# Reshaping a minibinder against a Chloroflexota nucleotidyltransferase domain

The binder covers a patch of helix, strand and loop on a nucleotidyltransferase domain-containing protein from Chloroflexota. The helical part presents arginines, a tyrosine, leucines and an aspartate, while the neighbouring strand and loops add valines, alanines and more charged groups.

Target sequence: MSTEQGRSQRLQAIVETIVQVARPERVILFGSRAKGTARGESDYDFLVVVRGIRNGREVSRRIYRALLDRKVGAAVDVVVVDAGTLEQHRESPFYIYRQALQEGRVFYDHGRV

Starting binder, 74 residues: SNDEKEEKLKKLLDQISEEKLSDYLFNKIMSFLNKYLDKIIDPDKVVEIISKAAENGEDDVDAVMAELRGVVPQ

Structure prediction before any mutation:
């Protein structure tokens, strides 16, 4: 990687950390970073799709703990969702899931090796 | 580095997951800590702010984040 892609290296480190901790089906970047409106200090917004979870807060805690240990130095918002819950509500305008699926950029998909 | 500060902040993460916070406020606090961890001078003040918000059932995310931003020197 070139030094110009220091932001790309940070993004890669964030995604790698999420994948290692949560073993997700997908990791989707959304929000300002996905839309190209981000500034250097803007949040990274991720939808993290995990199969068979009952406690998304616990998964989120483990992700944030690992991000702290890695010292990524960026504001990272992580929304953890069960894959079944996501499918149930993917078309609903009342959840961020539809927006993330429509506007997001997929950075990890375990089904597309 | 200050190993005592880092240990207090890691204990903070465990405490936050057990506090009575909305999921939205929890996520905003975590994003703040992730961005500003090495700039936090007084982690005990961070614990105080978060514990107060949890005890009061605080839903005003902007007010809590403004308090937290006040503990970062930049």
């Amino acid at each position: 990687m070139s030094t110009e892609q220091g932001r790309s290296q940070r993004l890669q480190a964030i995604v790698e950390t999420i994948v290692q901790v949560a073993r997700p089906e997908r990791v989707i970047l959304f929000g300002s970073r996905a839309k190209g409106t981000a500034r250097g200090e803007s949040d990274y917004d991720f939808l993290v799709v995990v199969r068979g979870i009952r406690n998304g807060r616990e998964v989120s805690r483990r992700i944030y703990r690992a991000l702290l240990d890695r010292k990524v130095g960026a504001a990272v918002d992580v929304v953890v969702v069960d894959a079944g819950t996501l499918e149930q509500h993917r078309e609903s305008p009342f959840y961020i899931y539809r927006q993330a699926l429509q506007e997001g950029r997929v950075f990890y998909d375990h089904g597309r090796v | 580095s200050n190993d005592e500060k880092e240990e207090k902040l890691k204990k903070l993460l465990d405490q936050i997951s057990e506090e009575k916070l909305s999921d939205y406020l929890f996520n905003k606090i975590m994003s703040f800590l992730n961005k500003y961890l090495d700039k936090i001078i007084d982690p005990d003040k961070v614990v105080e702010i978060i514990s107060k918000a949890a005890e009061n059932g605080e839903d005003d995310v902007d007010a809590v984040m403004a308090e937290l931003r006040g503990v970062v020197p930049q």

All structures and outcomes here come from computational prediction and assessment of the interface, not from measurement. Each round makes replacements in the binder and is compared with the best design so far, initially the starting sequence.

## Round 1: tyrosine in place of Ser17, tryptophan in place of Phe26

Is this pair favourable or unfavourable for binding?

Prediction: Neither; it looks neutral. Tyr17 rests against the target's Arg61, as serine does. Trp26 also keeps its contact with Arg61, but trades the target's Arg57 for Tyr64. The larger rings seem to rearrange the packing without improving it, and neither is kept.

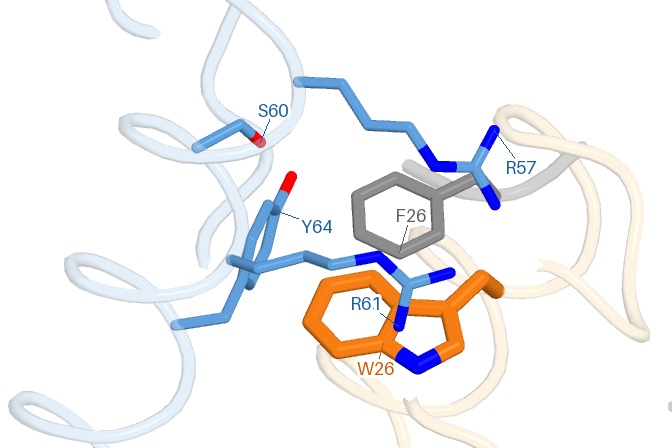
Tryptophan (orange) in place of Phe26 (gray), with the target's Arg57, Ser60, Arg61 and Tyr64 in blue. Throughout, dashed lines are the polar contacts of just the one model drawn; some don't hold up in repeat predictions, and the text doesn't count them.

## Round 2: arginine in place of Lys10

Does arginine here make a worse binder than the best design so far?

Prediction: No, it binds about the same. Arginine preserves this first-helix position's salt bridge to the target's Asp69. It no longer lies against the target's Arg65, shedding both packing and a like-charge encounter, and the binder's Lys28 loses its bridge to Asp77. These changes may cancel. Lysine stays.

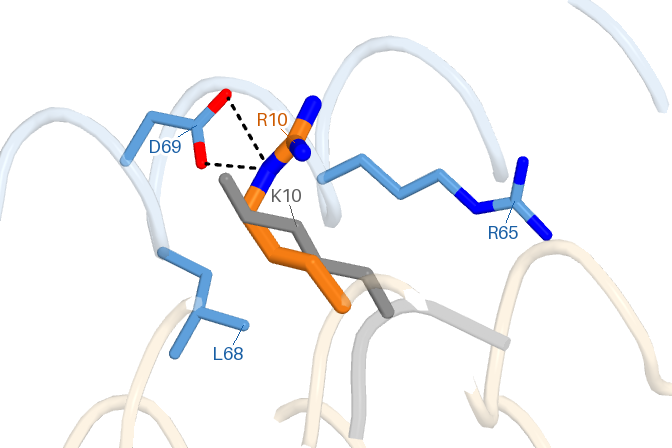
Arginine in place of Lys10, near the target's Arg65, Leu68 and Asp69.

## Round 3: isoleucine in place of Met30

Which direction does binding move with isoleucine at this position?

Prediction: Downward. Met30, in the binder's second helix, lies against the target's Tyr64. The variant has no reliable modelled pose, so its contacts cannot be read. Isoleucine branches next to the backbone and may fit less easily than flexible methionine. It is dropped.

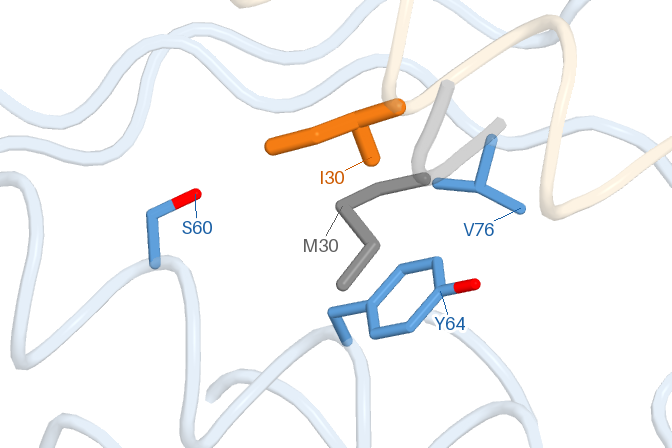
Isoleucine in place of Met30, with the target's Ser60, Tyr64 and Val76.

## Round 4: tyrosine in place of Asp14

Good or bad for binding: tyrosine at this first-helix site?

Prediction: Neither good nor bad. Asp14 forms salt bridges with the target's Arg61 and Arg65, whereas tyrosine finds no lasting partner. The binder's Asp23 picks up Arg61, which may compensate, although Lys10 also parts from Arg65 and Leu21 loses a backbone hydrogen bond to Arg57. Aspartate is retained.

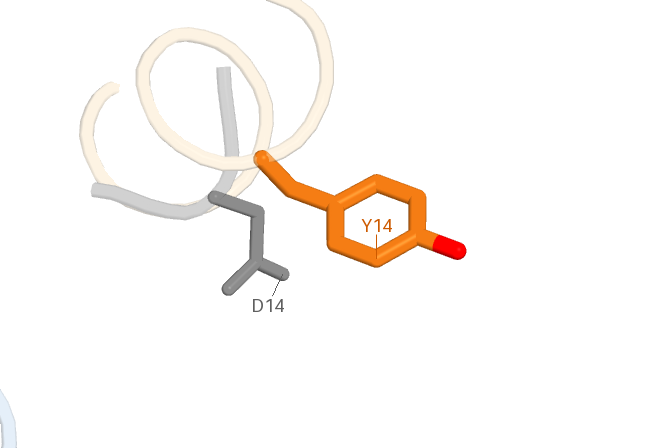
Tyrosine in place of Asp14, with the old binder laid onto the new pose and no target residue near enough to draw.

## Round 5: arginine in place of Met30

In deciding what to keep, should we expect this variant to bind worse than the best design so far?

Prediction: Yes, worse. Again the model cannot place the binder with confidence. A long, charged side chain may be hard to accommodate against the target's Tyr64, on a helix already rich in arginines. Methionine stays.

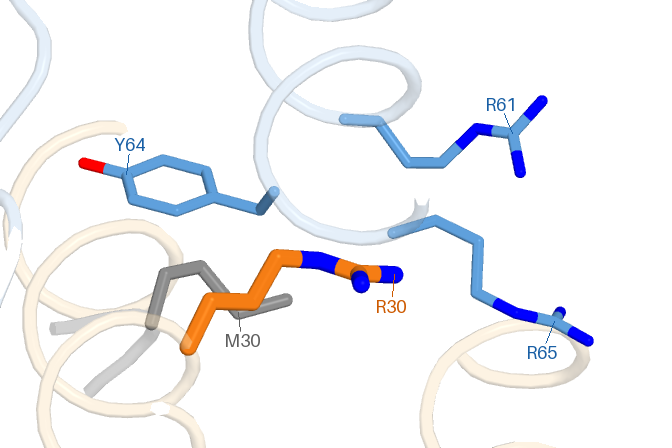
Arginine in place of Met30, with the target's Arg61, Tyr64 and Arg65.

## Round 6: glutamine in place of Lys10, alanine in place of Ile16, arginine in place of Leu37

Are these replacements together favourable or unfavourable for binding?

Prediction: Unfavourable. No dependable pose emerges. Glutamine removes the charge that pairs with the target's Asp69, and arginine puts a charge where the loop residue Leu37 meets the target's Leu68. Ile16 has no regular target contact but could support the binder's fold. Any of them might be responsible, and all are discarded.

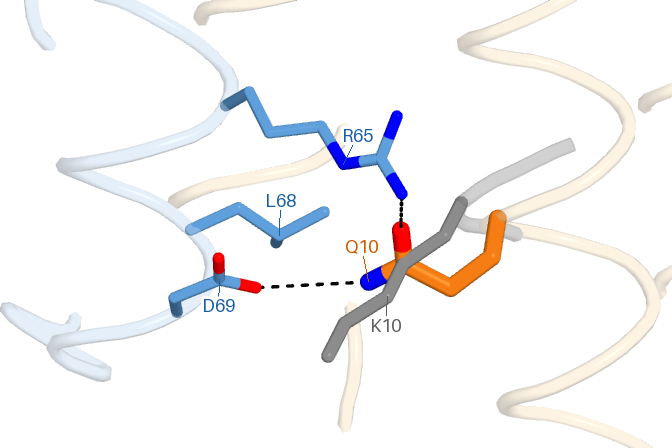
Glutamine in place of Lys10, with the target's Arg65, Leu68 and Asp69.

## Round 7: arginine in place of Asn34

Is the binder worse with arginine here than the best design so far?

Prediction: Yes, it binds worse. Asn34, in the second helix, sits against the target's Leu67. The variant's pose is uncertain, but a bulky, charged group plausibly suits this nonpolar neighbour poorly. It is not adopted.

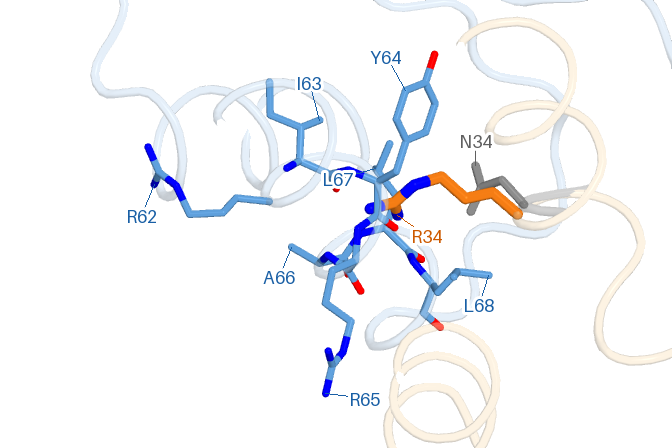
Arginine in place of Asn34, with the variant laid onto the earlier design's pose beside the target's Tyr64, Leu67 and Leu68.

## Round 8: isoleucine in place of both Leu13 and Leu33

Which way does binding move with the two isoleucines?

Prediction: Upward. Position 13, in the first helix, shifts from the target's Arg65 and Leu68 to Arg61. In the second helix, Ile33 settles against Leu68, which leucine only grazes. The target's Tyr64 also gains packing from the binder's Phe26 and a hydrogen bond from Asn27.

Leucine and isoleucine differ in branching rather than size, so a better seating of the helices is a reasonable inference, though neither replacement can be credited alone. Both are carried forward.

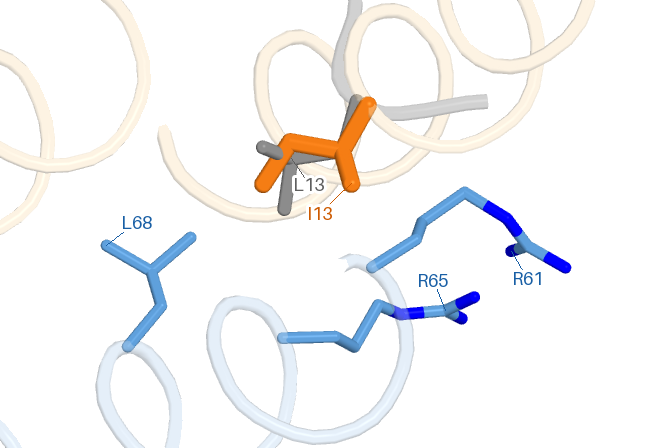
Isoleucine in place of Leu13, with the target's Arg61, Arg65 and Leu68.

## Round 9: leucine in place of Asn27

Is leucine at this second-helix position good or bad for binding?

Prediction: Bad. Asn27 lies against the target's Tyr64 and hydrogen bonds to both it and the backbone of Val78. Leucine's side chain can make neither bond and instead rests against the charged Asp77. The binder's Phe26 also loses Tyr64, and Asn34 loses Leu68. The site appears to need a polar group, so asparagine stays.

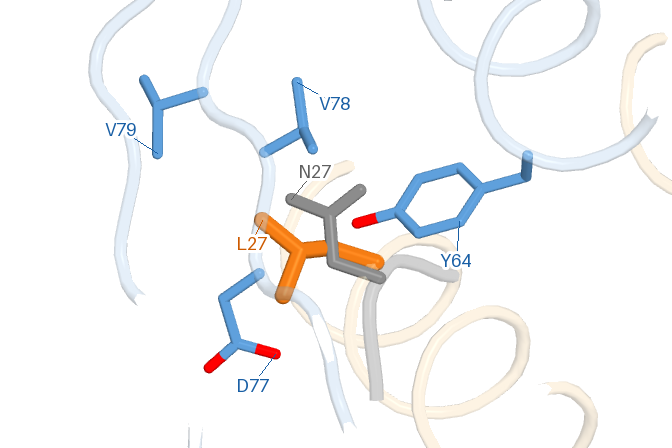
Leucine in place of Asn27, with the target's Tyr64, Asp77, Val78 and Val79.

## Round 10: phenylalanine in place of Leu37

Should the phenylalanine variant bind worse than the best design so far?

Prediction: No, it should bind better. Both side chains reach from the binder's loop to the target's Leu68 and Lys71, so the partners alone do not explain the gain. The broader ring may cover their nonpolar surfaces more fully, outweighing a closer approach of the binder's Glu6 to the like-charged Asp69. Phe37 is kept.

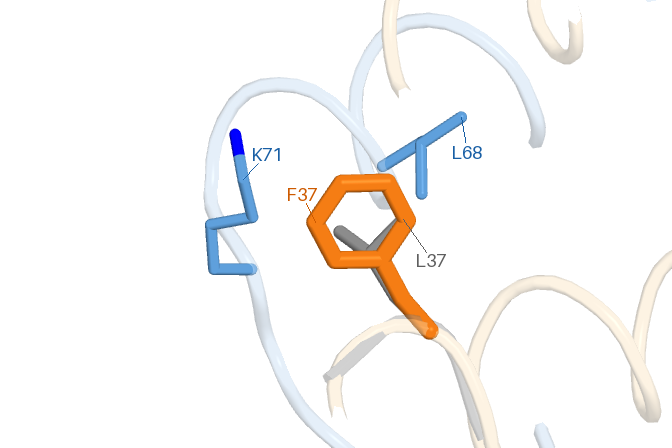
Phenylalanine in place of Leu37, beside the target's Leu68 and Lys71.

## Round 11: glutamate in place of Lys10

Is this charge reversal favourable or unfavourable for binding?

Prediction: Strongly unfavourable. Lysine bridges to the target's Asp69 while tolerating the nearby Arg65. Glutamate does the opposite, bridging to Arg65 and confronting Asp69. The binder's Asp14 already pairs with Arg65 and its Glu6 sits near Asp69, so another acid probably adds more repulsion than attraction. Lysine remains.

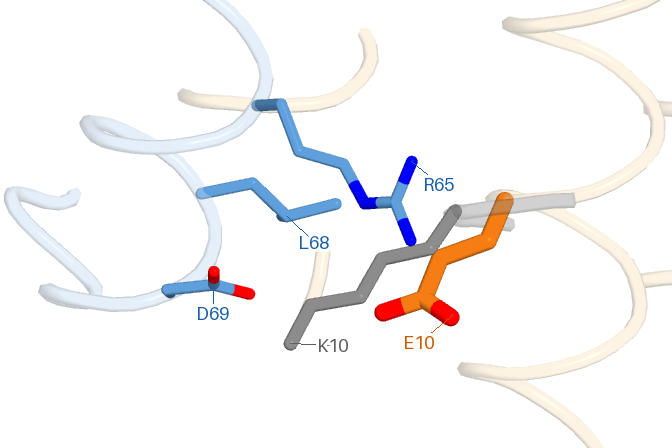
Glutamate in place of Lys10, with the target's Arg65, Leu68 and Asp69.

## Round 12: methionine in place of Glu6, tyrosine in place of Met30

Does this pair leave the binder worse than the best design so far?

Prediction: Yes, it binds far worse. Met6, in the first helix, touches the target's Leu68 and Lys71 and escapes the like charge of Asp69, but gives up a salt bridge to Lys71. Tyr30 meets Arg61 as well as Tyr64. The lost bridge, crowding at position 30, or both could outweigh the added contacts. Neither is kept.

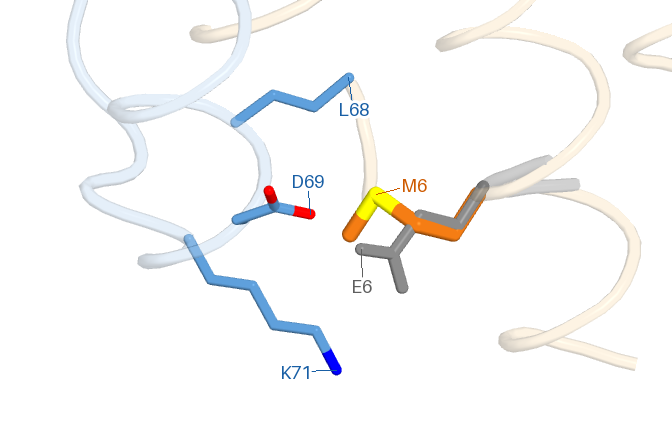
Methionine in place of Glu6, with the target's Leu68, Asp69 and Lys71.

## Round 13: arginine in place of Lys28

Which direction does binding take when this lysine becomes arginine?

Prediction: Downward. From the second helix, Lys28 forms salt bridges with the target's Asp43 and Asp77. Arginine carries the same charge yet holds no consistent contact. Its longer reach and flat head may fit this acidic pair less well. Lysine stays.

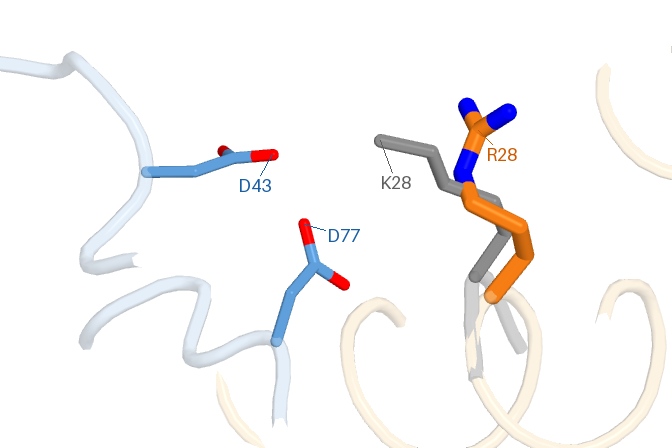
Arginine in place of Lys28, with the target's Asp43 and Asp77.

## Round 14: alanine in place of Ser31

Good or bad for binding: removing this second-helix hydroxyl?

Prediction: Bad. Alanine still touches the target's Ala75 but lacks serine's hydrogen bond to the backbone of Val76. With so little else altered, that bond to the target's strand is the likely cause. Serine is retained.

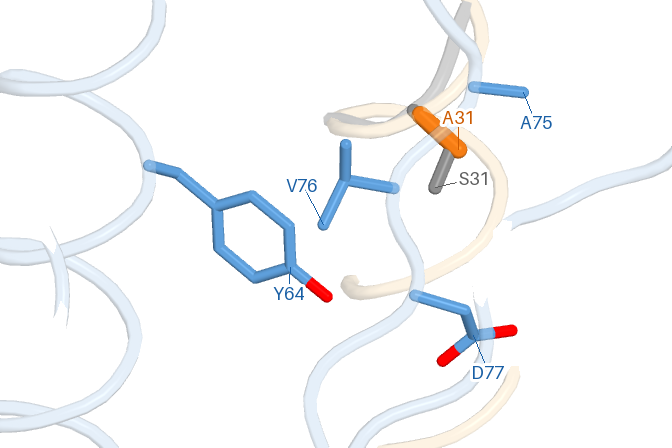
Alanine in place of Ser31, near the target's Ala75, Val76 and Asp77.

## Round 15: tyrosine in place of Lys10, glutamine in place of Asp14, methionine in place of Ser31

Should we expect this combination to bind worse than the best design so far?

Prediction: Yes, far worse. Tyr10 lies along the target's Arg65 and Leu68, but offers Asp69 a hydrogen bond instead of a salt bridge. Gln14 similarly exchanges bridges to Arg61 and Arg65 for a hydrogen bond to Arg61. Met31 spreads across Asp43, Ala75, Val76 and Asp77, losing the backbone bond.

The binder's Asn27 also loses its bond to Tyr64, and Lys28 its bridge to Asp43. Extra packing seems a poor trade for these polar links, though the blame cannot be divided. All are dropped.

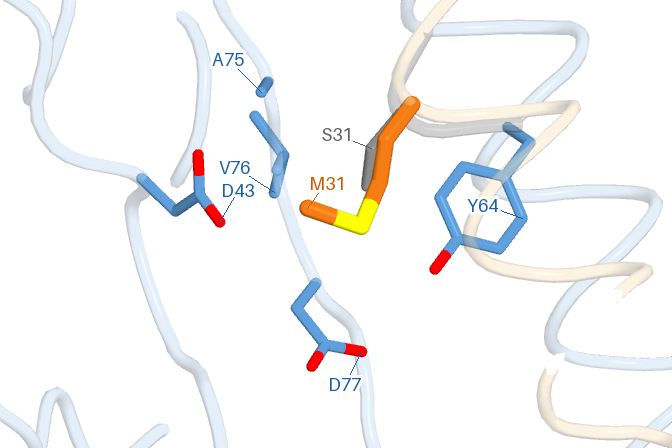
Methionine in place of Ser31, with the target's Asp43, Ala75, Val76 and Asp77.

## Round 16: histidine in place of Lys28, tyrosine in place of Phe37

Is this combination favourable or unfavourable for binding?

Prediction: Strongly unfavourable. Histidine, shorter and usually uncharged, loses the bridges to the target's Asp43 and Asp77. Tyr37 keeps phenylalanine's contacts with Leu68 and Lys71. The missing bridges echo round 13, but the added hydroxyl may also carry a cost. Neither replacement is adopted.

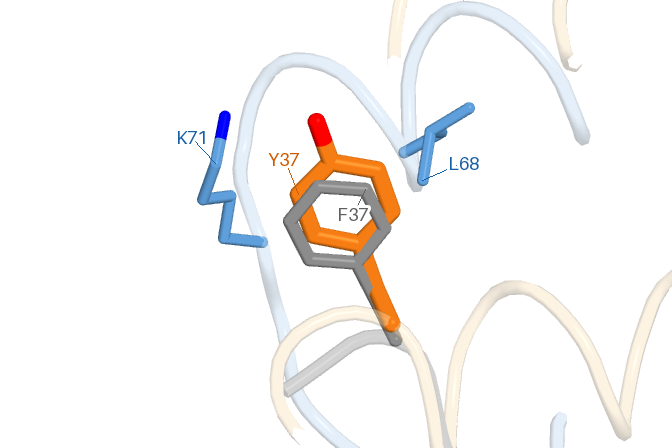
Tyrosine in place of Phe37, beside the target's Leu68 and Lys71.

## Round 17: arginine in place of Asn27

Does arginine here bind worse than the best design so far?

Prediction: No, about the same. Arg27 leaves the target's Tyr64 to lie against Val79 and Asp77, forming a salt bridge with the latter. Meanwhile the binder's Lys28 loses Asp77, and Asp14 and Ser17 lose contacts with Arg61. Unlike leucine, arginine supplies a new polar link, which may explain why it breaks even. Asparagine stays.

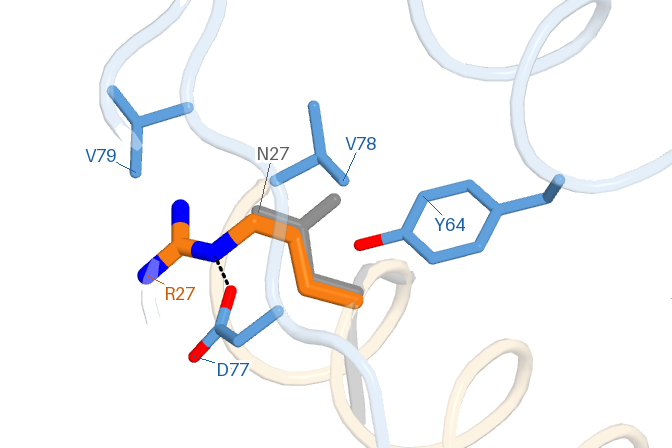
Arginine in place of Asn27, with the target's Tyr64, Asp77, Val78 and Val79.

## Round 18: serine in place of Met30

Which way does binding move with serine at this position?

Prediction: Upward. Serine still touches the target's Tyr64. The binder's Ile13 now packs against both Tyr64 and Arg61, and Lys10 gains a backbone hydrogen bond with Arg65. A small residue may let the first helix settle closer, consistent with the poorer predictions for designs bearing isoleucine, arginine or tyrosine here. Ser30 is carried forward.

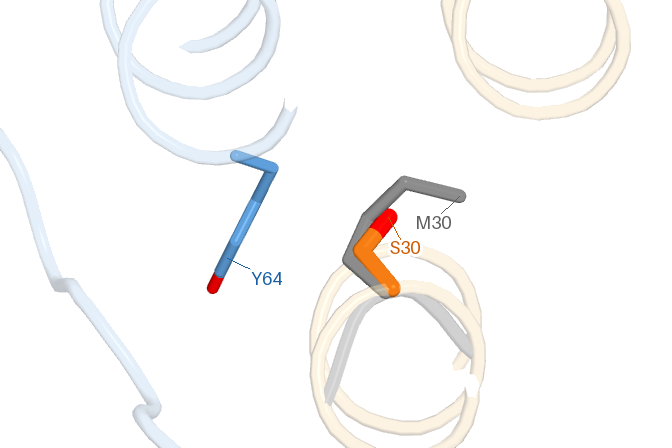
Serine in place of Met30, beside the target's Tyr64.

## Round 19: isoleucine in place of Leu21, leucine in place of Asn34, proline in place of Phe37

Are these replacements together good or bad for binding?

Prediction: Good. Ile21 preserves its loop's backbone hydrogen bond with the target's Arg57. Leu34 gives up asparagine's bonds to the backbone of Tyr64 and Leu68, but nestles among Tyr64, Leu67, Leu68 and Val76. Pro37 leaves Lys71 and only brushes Leu68.

The binder's Leu9 now reaches Leu68 as Ile33 withdraws, Ile13 moves from Arg61 to Arg65, and Phe26 adds Ser60. Leucine's fit in a nonpolar hollow is an appealing explanation, but it is not tested alone. All three are kept.

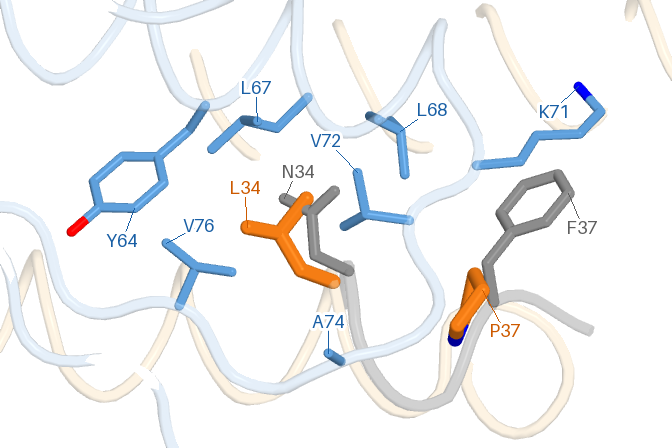
Leucine in place of Asn34 and proline in place of Phe37, with the target's Tyr64, Leu67, Leu68, Lys71 and Val76.

## The resulting design

The round 19 design is the best overall. It has a confidently modelled interface and is predicted to bind far better than the start. It carries Ile13, Ile21, Ser30, Ile33, Leu34 and Pro37.

Final sequence: SNDEKEEKLKKLIDQISEEKISDYLFNKISSFILKYPDKIIDPDKVVEIISKAAENGEDDVDAVMAELRGVVPQ

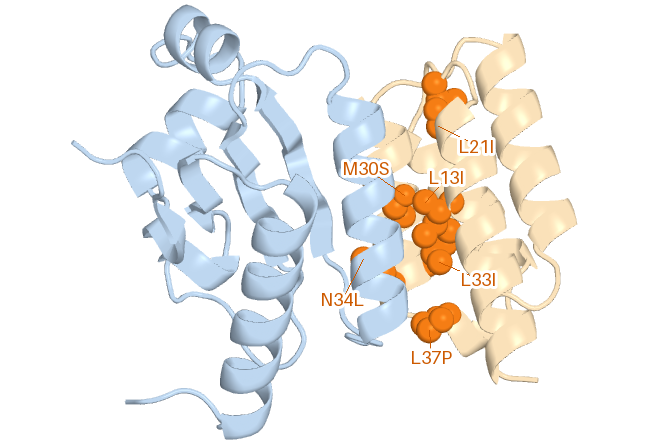
The final complex, with the target pale blue, the binder pale orange and the side chains that differ from the start as orange spheres.

## What this target wants from a binder

The predictions favour nonpolar packing around the target's Tyr64, Leu67, Leu68 and Val76, supplied by the binder's Leu9, Ile13, Phe26 and Leu34, with a small serine at position 30. Phenylalanine at 37 improves on leucine, yet is dispensable in the final combination.

Around this core, they favour well-matched polar groups: a positive charge at binder position 10 for the target's Asp69, lysine at 28 for Asp77, serine at 31 for the Val76 backbone, and a polar side chain at 27. The binder's Glu6, Asp14 and Asp23 pair with the target's basic residues, though Asp14 appears replaceable.

The predictions argue against an acid at 10, leucine at 27, arginine at 28 or 34, bulky or branched residues at 30, and removing the hydroxyl at 31. Added contacts alone do not ensure better predicted binding, especially when they displace these polar links.